The target is a tail fiber assembly protein from Enterobacterales, and the binder is a nanobody.

Target sequence: MGYCGLRIRIINMMLMKNFTATTKQLDGVSIMVFIDEDGNDWYKSQGEFSTTTLKFMFDEKGNVVAASWDASMLAPENLSVSEIEKKSVPVNFFEPGKRWVYDGEKITPFVYSQEELHQQAKDQLDRLLSDAREKIVIPQTKLMAGRTLTDSQLKELNTWLDYIDELEACDITVRPVNFPETPQ

Starting nanobody: EVQLVESGGGVVQPGGSLRLSCAASGFTISDYTMYWYRQAAGIERELIASIGPFGSTRYVDSVKGRFTISRDNSENTMYLQMNSLRAEDTGLYYCASTNSGILVFNTRFVPYWGQGTLVTVSS

The predicted pose of the binder on its target:
């Protein structure tokens, strides 16, 4: 490779970017095809991928959405397709529940930024607080109306109030975030 | 027409067990990769287990050792044995299937879903 900024690297992987679905006429019949940004047809081109590589679809952010050793299994509407050598496939790639990102060279595990993790923790805290506050609405209304709670009702109310206090004391800036267990 | 019908959900105490079933019609389950997903309130549907056409099983870390996926090809039915249930296992459980040979990381690429069966783990 002779480009400035790319050192001694030869990249020989096929890449088809940003497919869209279009309609073509074939002998008076409309058929749907996928055409990449360079005008290449998916069904004509899928045989050009190596038989020994993993083919995968990814979105504009690099999120890997599906993969197969057989390119014909992929339907890349609004996605890009590339391939990687078998030796470059991450060891735990086939374990369920993992998220993967393609950076143009390799597939690596997805990692949230610290800001994203903080926002996730904040959203979770807000949900837990909202749910807990709903649990105290009826007892609170009864007390405001001048009614007396039973011992059981008072115990339950205090349990939820203690939980709310614990939630408000949570430090969501540390990892892992440990939310208190929701009362029964 | 392809149909997946889950059953076996219910209410169970923490530490208890349940067995979910997924009856398939319109296709032979041994030709497909079969999945269990679950969805807790306010959370996106998550994959928890899969079984391939040759019987290989895979699990997410949170259920390994507690859940067992299996199938009975003569009944065209997949199962999920759930042991040592916890409150966080509460949710709607879905079975799903894809053609063998494709690995799916995004649920929009899963072509077939059941309607779900509810599991509630509470004292």
């Amino acid at each position: 490779m002779g480009y400035c900024g790319l050192r001694i690297r030869i990249i020989n992987m096929m890449l088809m970017k940003n497919f869209t679905a279009t309609t073509k006429q074939l002998d008076g019949v409309s058929i749907m095809v996928f055409i990449d940004e360079d005008g290449n047809d998916w069904y004509k081109s899928q045989g050009e991928f190596s038989t020994t590589t993993l083919k995968f679809m990814f979105d504009e952010k690099g999120n890997v959405v599906a993969a197969s050793w057989d390119a014909s299994m992929l339907a890349p509407e609004n996605l890009s397709v590339s391939e990687i050598e078998k030796k470059s496939v991450p060891v735990n790639f086939f374990e369920p529940g993992k998220r993967w990102v393609y950076d143009g060279e390799k597939i690596t595990p997805f990692v949230y930024s610290q800001e994203e993790l903080h926002q996730q923790a904040k959203d979770q805290l807000d949900r837990l607080l909202s749910d807990a506050r709903e649990k105290i609405v009826i007892p609170q209304t009864k007390l405001m109306a001048g009614r007396t709670l039973t011992d059981s009702q008072l115990k339950e109310l205090n349990t939820w109030l203690d939980y709310i206090d614990e939630l408000e004391a949570c430090d969501i800036t540390v990892r892992p975030v440990n939310f208190p267990e929701t009362p029964q | 027409e392809v149909q997946l019908v889950e059953s076996g959900g219910g209410v169970v105490q923490p530490g208890g067990s349940l067995r979910l079933s997924c009856a398939a019609s319109g296709f032979t389950i041994s030709d497909y990769t079969m999945y269990w997903y679950r969805q807790a309130a306010g959370i996106e549907r998550e994959l928890i287990a899969s079984i391939g056409p040759f019987g290989s099983t895979r699990y997410v870390d949170s259920v390994k050792g507690r859940f067992t996926i299996s199938r009975d090809n003569s009944e065209n039915t997949m199962y999920l044995q759930m042991n040592s249930l916890r409150a966080e296992d509460t949710g709607l459980y879905y079975c799903a299937s894809t053609n063998s040979g494709i690995l799916v990381f995004n649920t929009r690429f899963v072509p077939y879903w059941g309607q779900g069966t509810l599991v509630t783990v509470s004292s």

The site centers on a target strand running from Val65 to Ser68, surrounded by largely nonpolar residues, including Val64, Met73, Leu74, Leu79, Phe93, Phe94, Pro96 and Trp100. Numbering is sequential along each chain and follows no antibody scheme. Every substitution is in the nanobody, and each candidate is made from and compared with the incumbent, the best design so far. All structures and outcomes here are computed predictions, untested by experiment.

## Candidate 1

Q: What do Leu103→Val and Phe105→Pro do in CDR3, the nanobody's third binding loop?

A: Predicted affinity decreases sharply. In the starting design, Leu103 rests against target Phe93 and Phe94, while Phe105 nestles among target Val64, Val65, Ala66, Phe93 and Trp100. Their backbones hydrogen-bond to target Ala67 and Val65, respectively. The candidate has no reliable placement. Both side chains shrink and proline lacks a backbone NH, so packing and pairing may both suffer.

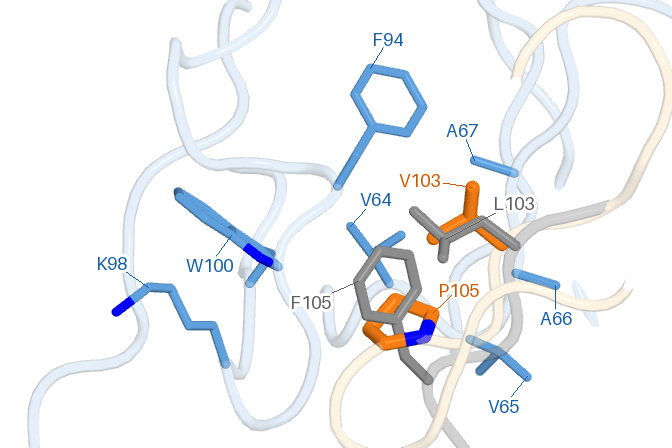
Phe105→Pro and Leu103→Val, old side chains in gray and new in orange, with target residues including Val65, Phe94 and Trp100 in blue. Throughout, dashed lines are the polar contacts of just the one model drawn; some don't hold up in repeat predictions, and the text doesn't count them.

## Candidate 2

Q: How about Gly101→Tyr, Phe105→Leu, Arg108→Lys and Phe109→Pro?

A: This ranks far worse. In the incumbent, the Gly101 backbone hydrogen-bonds to target Ser68, Arg108 grazes target Leu79, and Phe109 covers target Met57, Val65 and Leu79. No dependable complex emerges for the candidate. Removing both aromatic rings plausibly costs nonpolar packing, though no substitution is isolated.

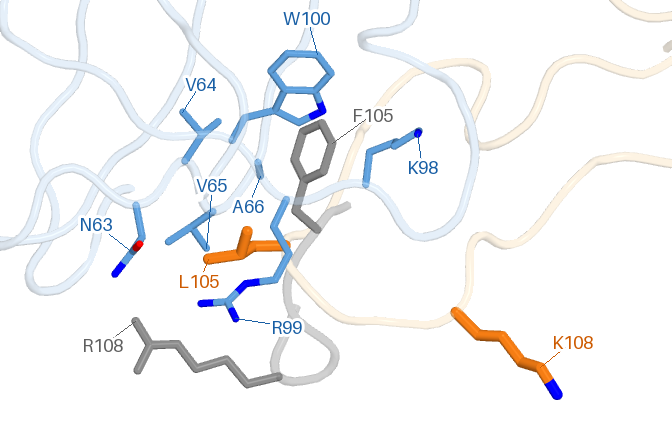
Phe105→Leu and Arg108→Lys, with target Val64, Val65 and Trp100.

## Candidate 3

Q: What follows from Gly52→Tyr, Ile102→Ser, Val104→Asn and Phe105→Leu?

A: The nanobody is predicted to bind much worse, and its position becomes uncertain. Originally Gly52 has no lasting contact and Val104 only brushes the target, but Ile102 lies against target Ala66, Met73 and Leu74. A small, polar serine probably covers that greasy patch poorly, and the ring at 105 is missing too.

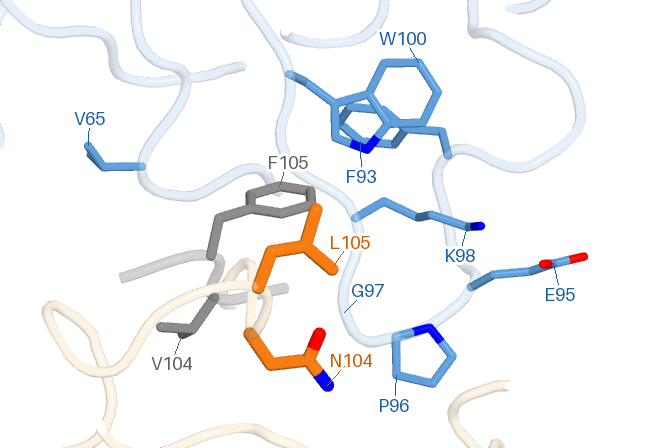
Phe105→Leu and Val104→Asn overlaid on the incumbent's pose, with target Val65, Phe93 and Trp100.

## Candidate 4

Q: Where do Phe105→Leu, Asn106→Tyr, Arg108→Leu and Phe109→Val leave the design?

A: It ranks far worse, with no trustworthy bound arrangement. The incumbent's Asn106 pairs its backbone with target Val65, which Phe105 and Phe109 also touch. Leucine and valine are hydrophobic, but may fill the space around that strand less well than the rings.

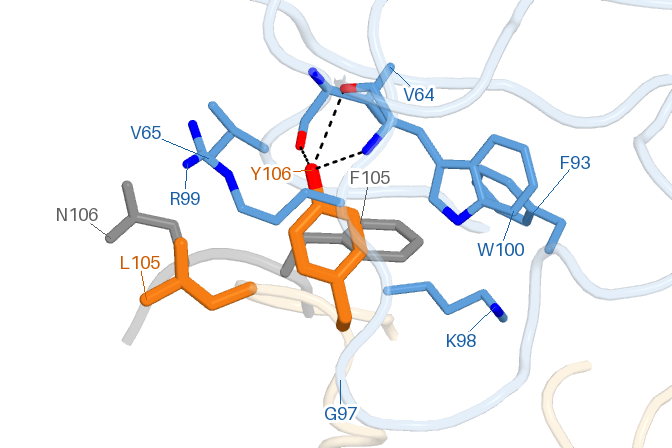
Phe105→Leu and Asn106→Tyr, with target Val65, Phe93 and Trp100.

## Candidate 5

Q: What if Phe105→Leu comes with only Leu103→Ala?

A: Predicted affinity again decreases steeply, and the new contacts cannot be established. Both original side chains touch target Phe93, so trimming them together may leave the target's aromatic cluster poorly covered.

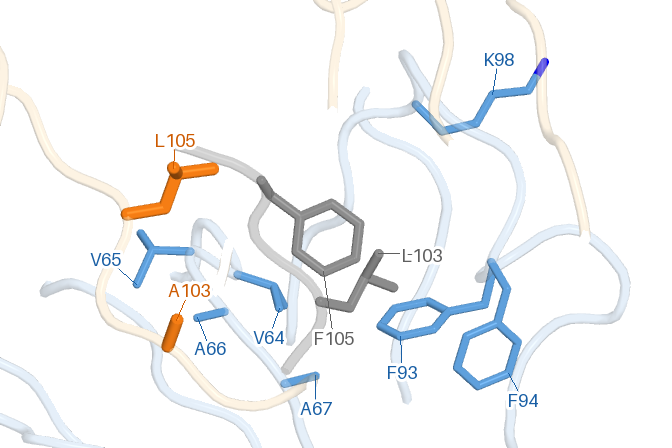
Phe105→Leu and Leu103→Ala overlaid on the incumbent's pose, with target Val65, Phe93 and Phe94.

## Candidate 6

Q: How does Ser100→Ile with Phe105→Pro fare?

A: It ranks much worse and cannot be placed with confidence. Ser100 has no persistent contact to lose, so suspicion falls on the proline, which removes the Phe105 ring and constrains a backbone that pairs with target Val65.

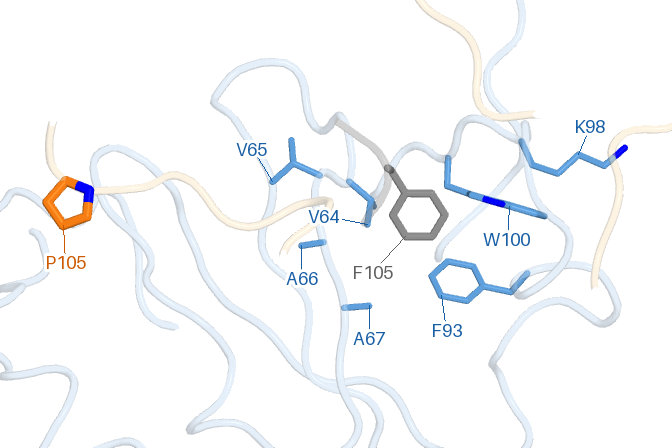
Phe105→Pro overlaid on the incumbent's pose, with target Val65, Phe93 and Trp100.

## Candidate 7

Q: What happens with Val104→Ile and Val110→Leu, each a carbon larger?

A: Predicted affinity decreases greatly, and no clear binding mode remains. Val104 only skims target Val65 and Ala66, and Val110 has no steady partner on the target. The contacts do not explain this loss.

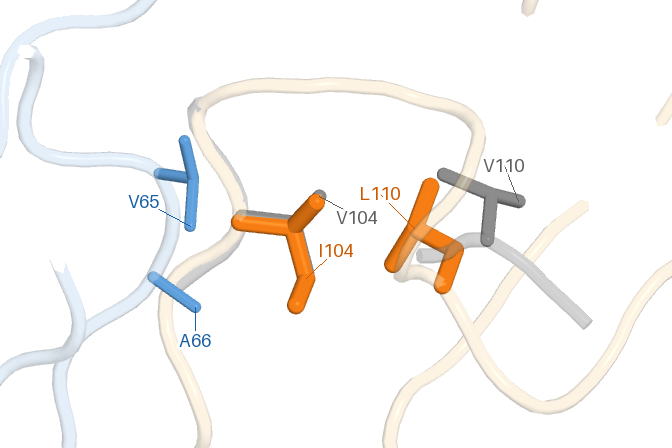
Val104→Ile and Val110→Leu, with target Val65 and Ala66.

## Candidate 8

Q: What about Ile102→Phe with Leu103→Val?

A: The pair ranks far worse, leaving the complex unresolved. A rigid ring may fit badly where Ile102 meets target Ala66, Met73 and Leu74, or valine may fall short of target Phe94. The two possibilities cannot be separated here.

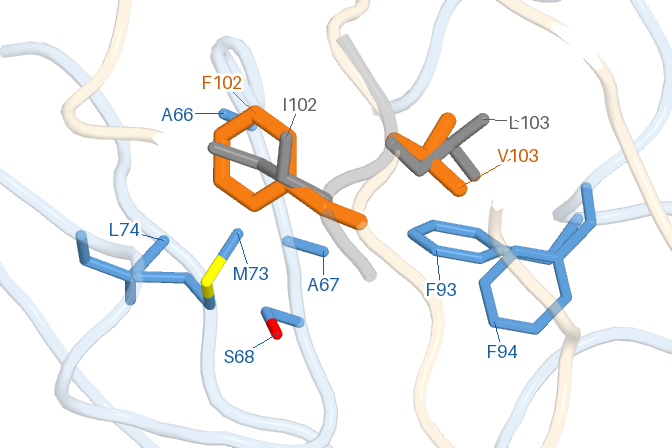
Ile102→Phe and Leu103→Val, with target Met73, Leu74, Phe93 and Phe94.

## Candidate 9

Q: Which way do Gly101→Ile and Phe109→Met move the prediction?

A: The candidate is predicted to bind far worse and has no reliable placement. Isoleucine may restrict the backbone shape that lets Gly101 bond to target Ser68. Flexible methionine may also cover target Val65 and Leu79 less well than a flat ring.

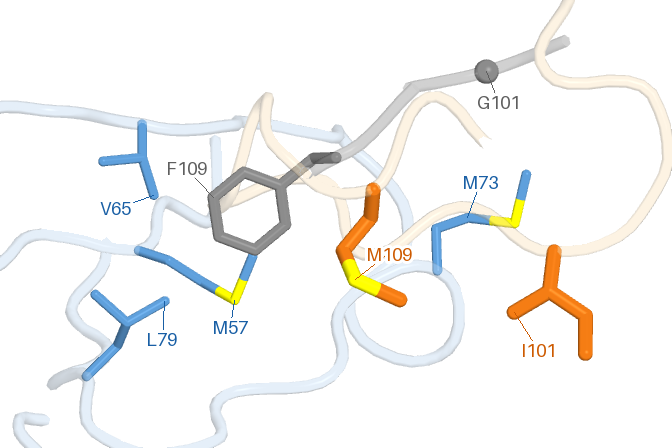
Gly101→Ile and Phe109→Met overlaid on the incumbent's pose, with target Met57, Val65, Met73 and Leu79.

## Candidate 10

Q: What comes of adding charges through Ser100→Asp and Phe109→Arg?

A: A large decrease in predicted affinity follows, with no credible bound structure. Arginine brings charge to a position facing nonpolar target Met57, Val65 and Leu79, a likely mismatch, although the aspartate could contribute. The starting design is still the incumbent.

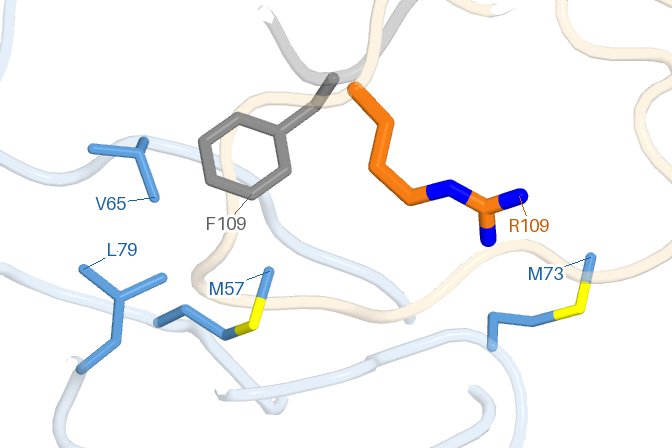
Phe109→Arg overlaid on the incumbent's pose, with target Met57, Val65 and Leu79.

## Candidate 11

Q: How do Leu103→Ile and Asn106→Asp compare with the start?

A: They rank better, and this becomes the incumbent. Ile103 keeps the backbone bond to target Ala67 and the contact with Phe94, but gives up Phe93. Asp106 pairs with and leans on target Val65 just as asparagine does. Both substitutions preserve side-chain size and strand pairing, but the contacts reveal no reason for the gain.

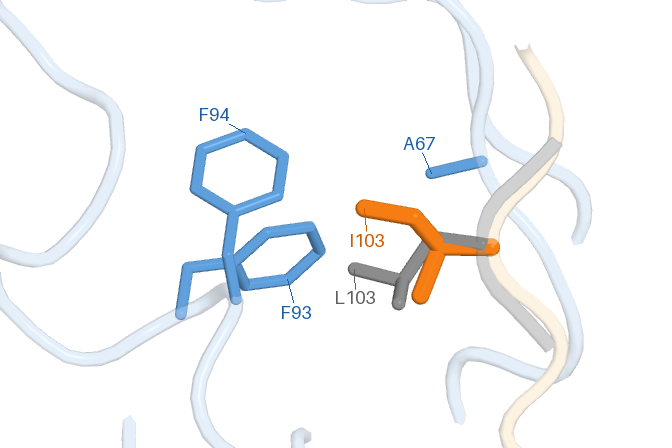
Leu103→Ile, with target Ala67, Phe93 and Phe94.

## Candidate 12

Q: What is the net effect of Ser56→Tyr, Arg58→Ala, Asp106→Asn and Thr107→Pro?

A: Predicted affinity is about unchanged, and the incumbent stays. Its Arg58, in CDR2, hydrogen-bonds to the target Phe94 backbone and lies against Phe94 and Pro96, whereas alanine keeps only Pro96. Asn106 retains the contacts with target Val65, and positions 56 and 107 remain unengaged. The arginine's extra contacts seem dispensable, unless another substitution compensates.

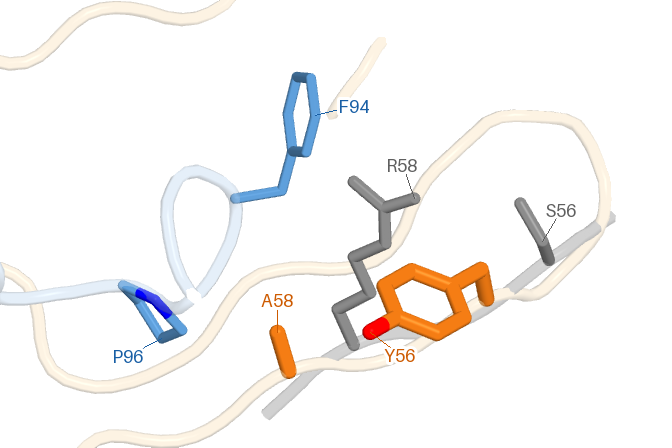
Arg58→Ala and Ser56→Tyr, with target Phe94 and Pro96.

## Candidate 13

Q: What do the rings of Gly101→His, Ile103→Trp, Val104→Phe and Asp106→Trp bring?

A: The design ranks far worse, and its contacts become indeterminate. In the incumbent, the backbones at 101, 103 and 106 bond to target Ser68, Ala67 and Val65. So much added bulk may prevent that close approach.

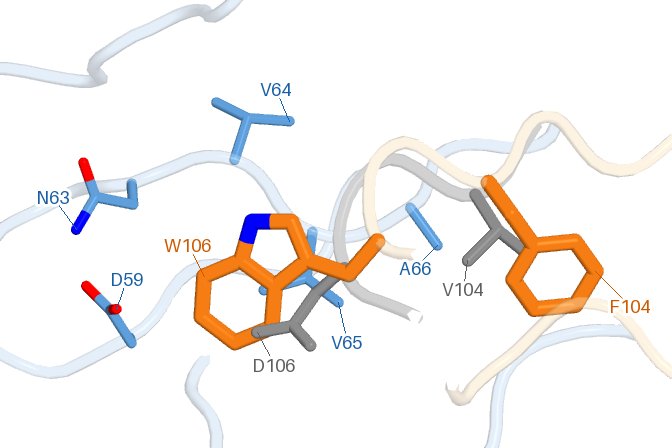
Asp106→Trp and Val104→Phe, with target Asn63, Val64, Val65 and Ala66.

## Candidate 14

Q: How does the design respond to Ile103→Gln and Val104→Ile?

A: It ranks about level, so the incumbent holds. Gln103 preserves the backbone bond to target Ala67 and still meets Phe94, perhaps through its methylene groups. Ile104 touches the strand as lightly as valine, and binder Arg58 stops packing against target Phe94. Position 103 apparently tolerates a polar tip.

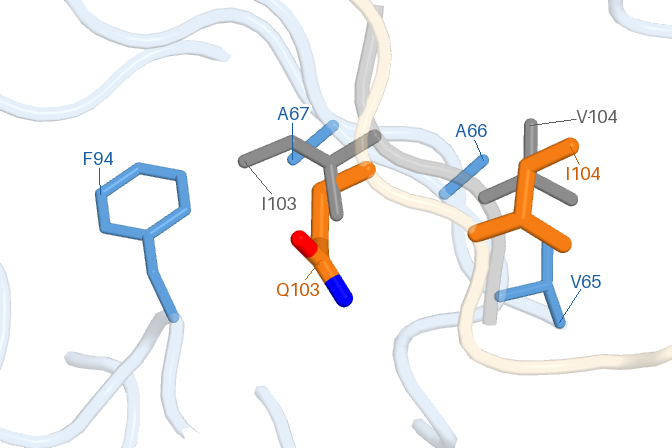
Ile103→Gln and Val104→Ile, with target Val65, Ala66, Ala67 and Phe94.

## Candidate 15

Q: What results from Asn99→Thr and Phe109→Gly?

A: The nanobody is predicted to bind much worse. Position 99 grazes target Met73 either way, but Phe109's packing against target Val65 and Leu79 gives way to glancing contacts. Binder Leu47 loses target Pro96, and Arg58 loses Phe94. New contacts do not compensate: binder Arg108 forms a salt bridge with target Asp59 and meets Val65, while Ile103 settles against Ala67. The missing ring is the likelier cause, though it is not tested alone.

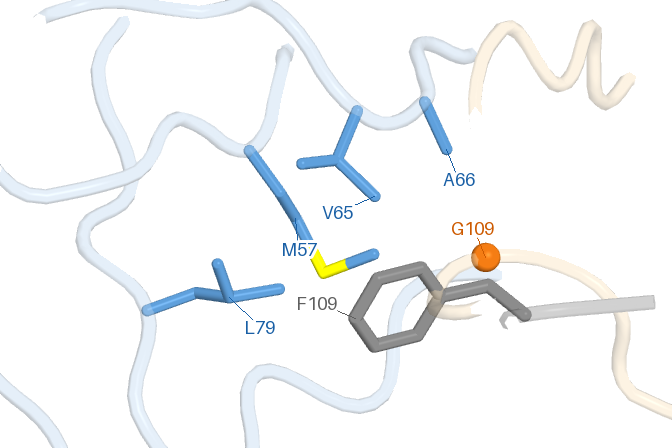
Phe109→Gly, with target Met57, Val65, Ala66 and Leu79.

## Candidate 16

Q: Where does the combination of Ser56→Arg, Arg58→Asn, Val104→Ile and Thr107→Pro land?

A: Predicted affinity increases, and all four pass into the new incumbent. Asn58 keeps target Pro96 but gives up Phe94. Positions 56 and 107 still lack stable contacts, and Ile104 only brushes the strand. Nearby, binder Ile102 gains packing against target Ser68, and Ile103 against Ala67. The loop may sit more snugly, but no single substitution can take the credit.

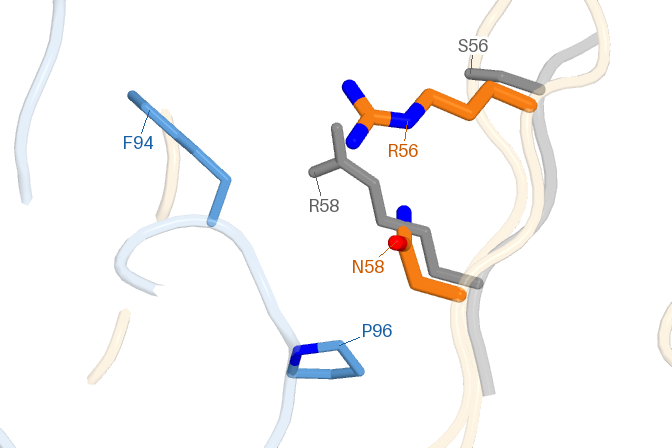
Arg58→Asn and Ser56→Arg, with target Phe94 and Pro96.

## Candidate 17

Q: What do Ile104→Leu and Asp106→Ile change?

A: The candidate ranks far worse, with no convincing placement. Ile104 has little contact to lose, whereas Asp106 pairs with target Val65. Position 106 may prefer a compact polar residue, since tyrosine and tryptophan there also accompany large losses, always alongside other substitutions.

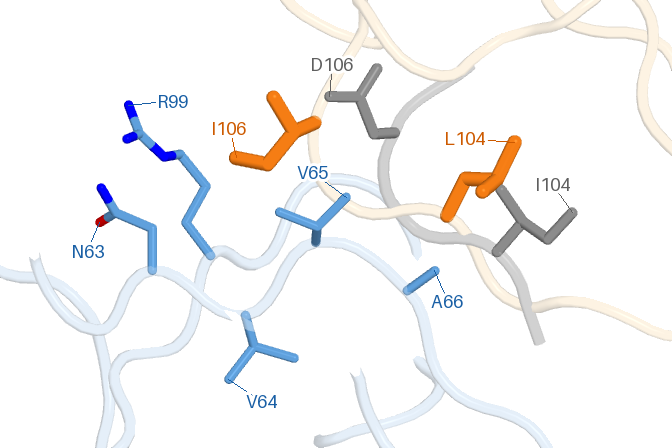
Asp106→Ile and Ile104→Leu, with target Val64, Val65, Ala66 and Arg99.

## Candidate 18

Q: What about Thr28→Ser in CDR1 with Val110→Ile?

A: This is predicted to bind better, and both substitutions are kept. Neither position steadily touches the target before or after, although binder Ile104 now rests against target Ala66. An indirect adjustment of the loop is possible, but the contacts do not establish the cause.

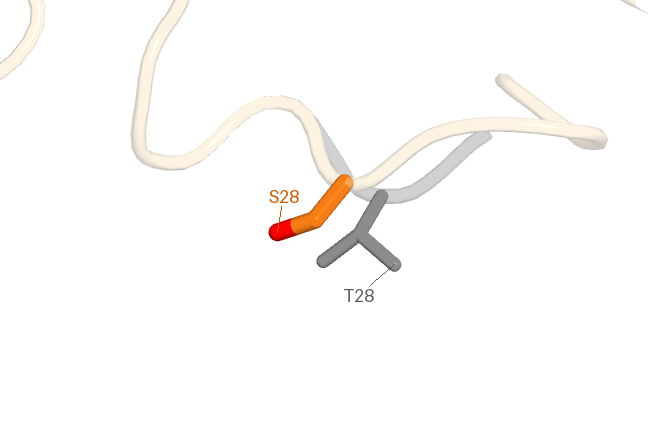
Thr28→Ser, with no target residue close enough to be drawn.

## What the predictions favor

Candidate 18 is the best design overall, ranking far better than the start with a confidently modelled interface. It carries Thr28→Ser, Ser56→Arg, Arg58→Asn, Leu103→Ile, Val104→Ile, Asn106→Asp, Thr107→Pro and Val110→Ile.

Final nanobody: EVQLVESGGGVVQPGGSLRLSCAASGFSISDYTMYWYRQAAGIERELIASIGPFGRTNYVDSVKGRFTISRDNSENTMYLQMNSLRAEDTGLYYCASTNSGIIIFDPRFIPYWGQGTLVTVSS

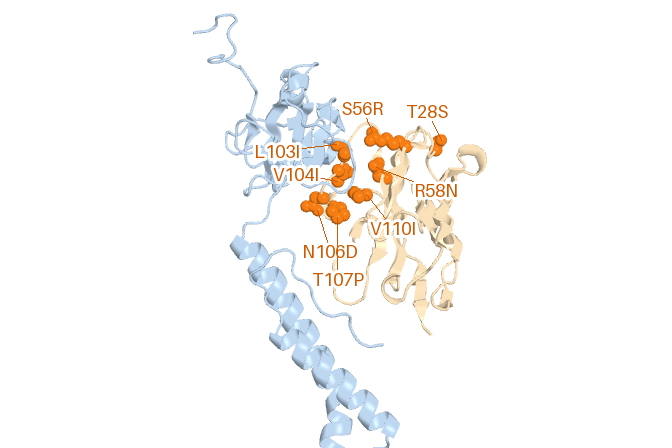
The whole final complex, with the target in pale blue, the binder in pale orange and the side chains that differ from the start as orange spheres.

The predictions favor a CDR3 lying along the target strand, with backbone hydrogen bonds from binder Gly101 to target Ser68, from Ile103 to Ala67, and from Phe105 and Asp106 to Val65. Nonpolar side chains surround this pairing. Binder Ile102 covers target Ala66, Met73 and Leu74, Phe105 sits among Val64, Val65, Phe93 and Trp100, and Phe109 covers Val65 and Leu79. Outside the loop, binder Tyr35, Leu47, Ser50 and Asn58 gather around target Pro96.

The favored binder keeps glycine at 101, isoleucine at 102 and phenylalanine at 105 and 109. It has a medium-sized side chain at 103 that reaches target Phe94, and aspartate or asparagine at 106. Valine or isoleucine suits 104 and 110, while 56, 58 and 107 allow more variety.

The predictions argue against replacing either phenylalanine, even with a smaller hydrophobic residue, against proline or charge in their place, and against crowding the paired segment with extra rings. Because every candidate combines substitutions, these preferences for individual positions remain inferences.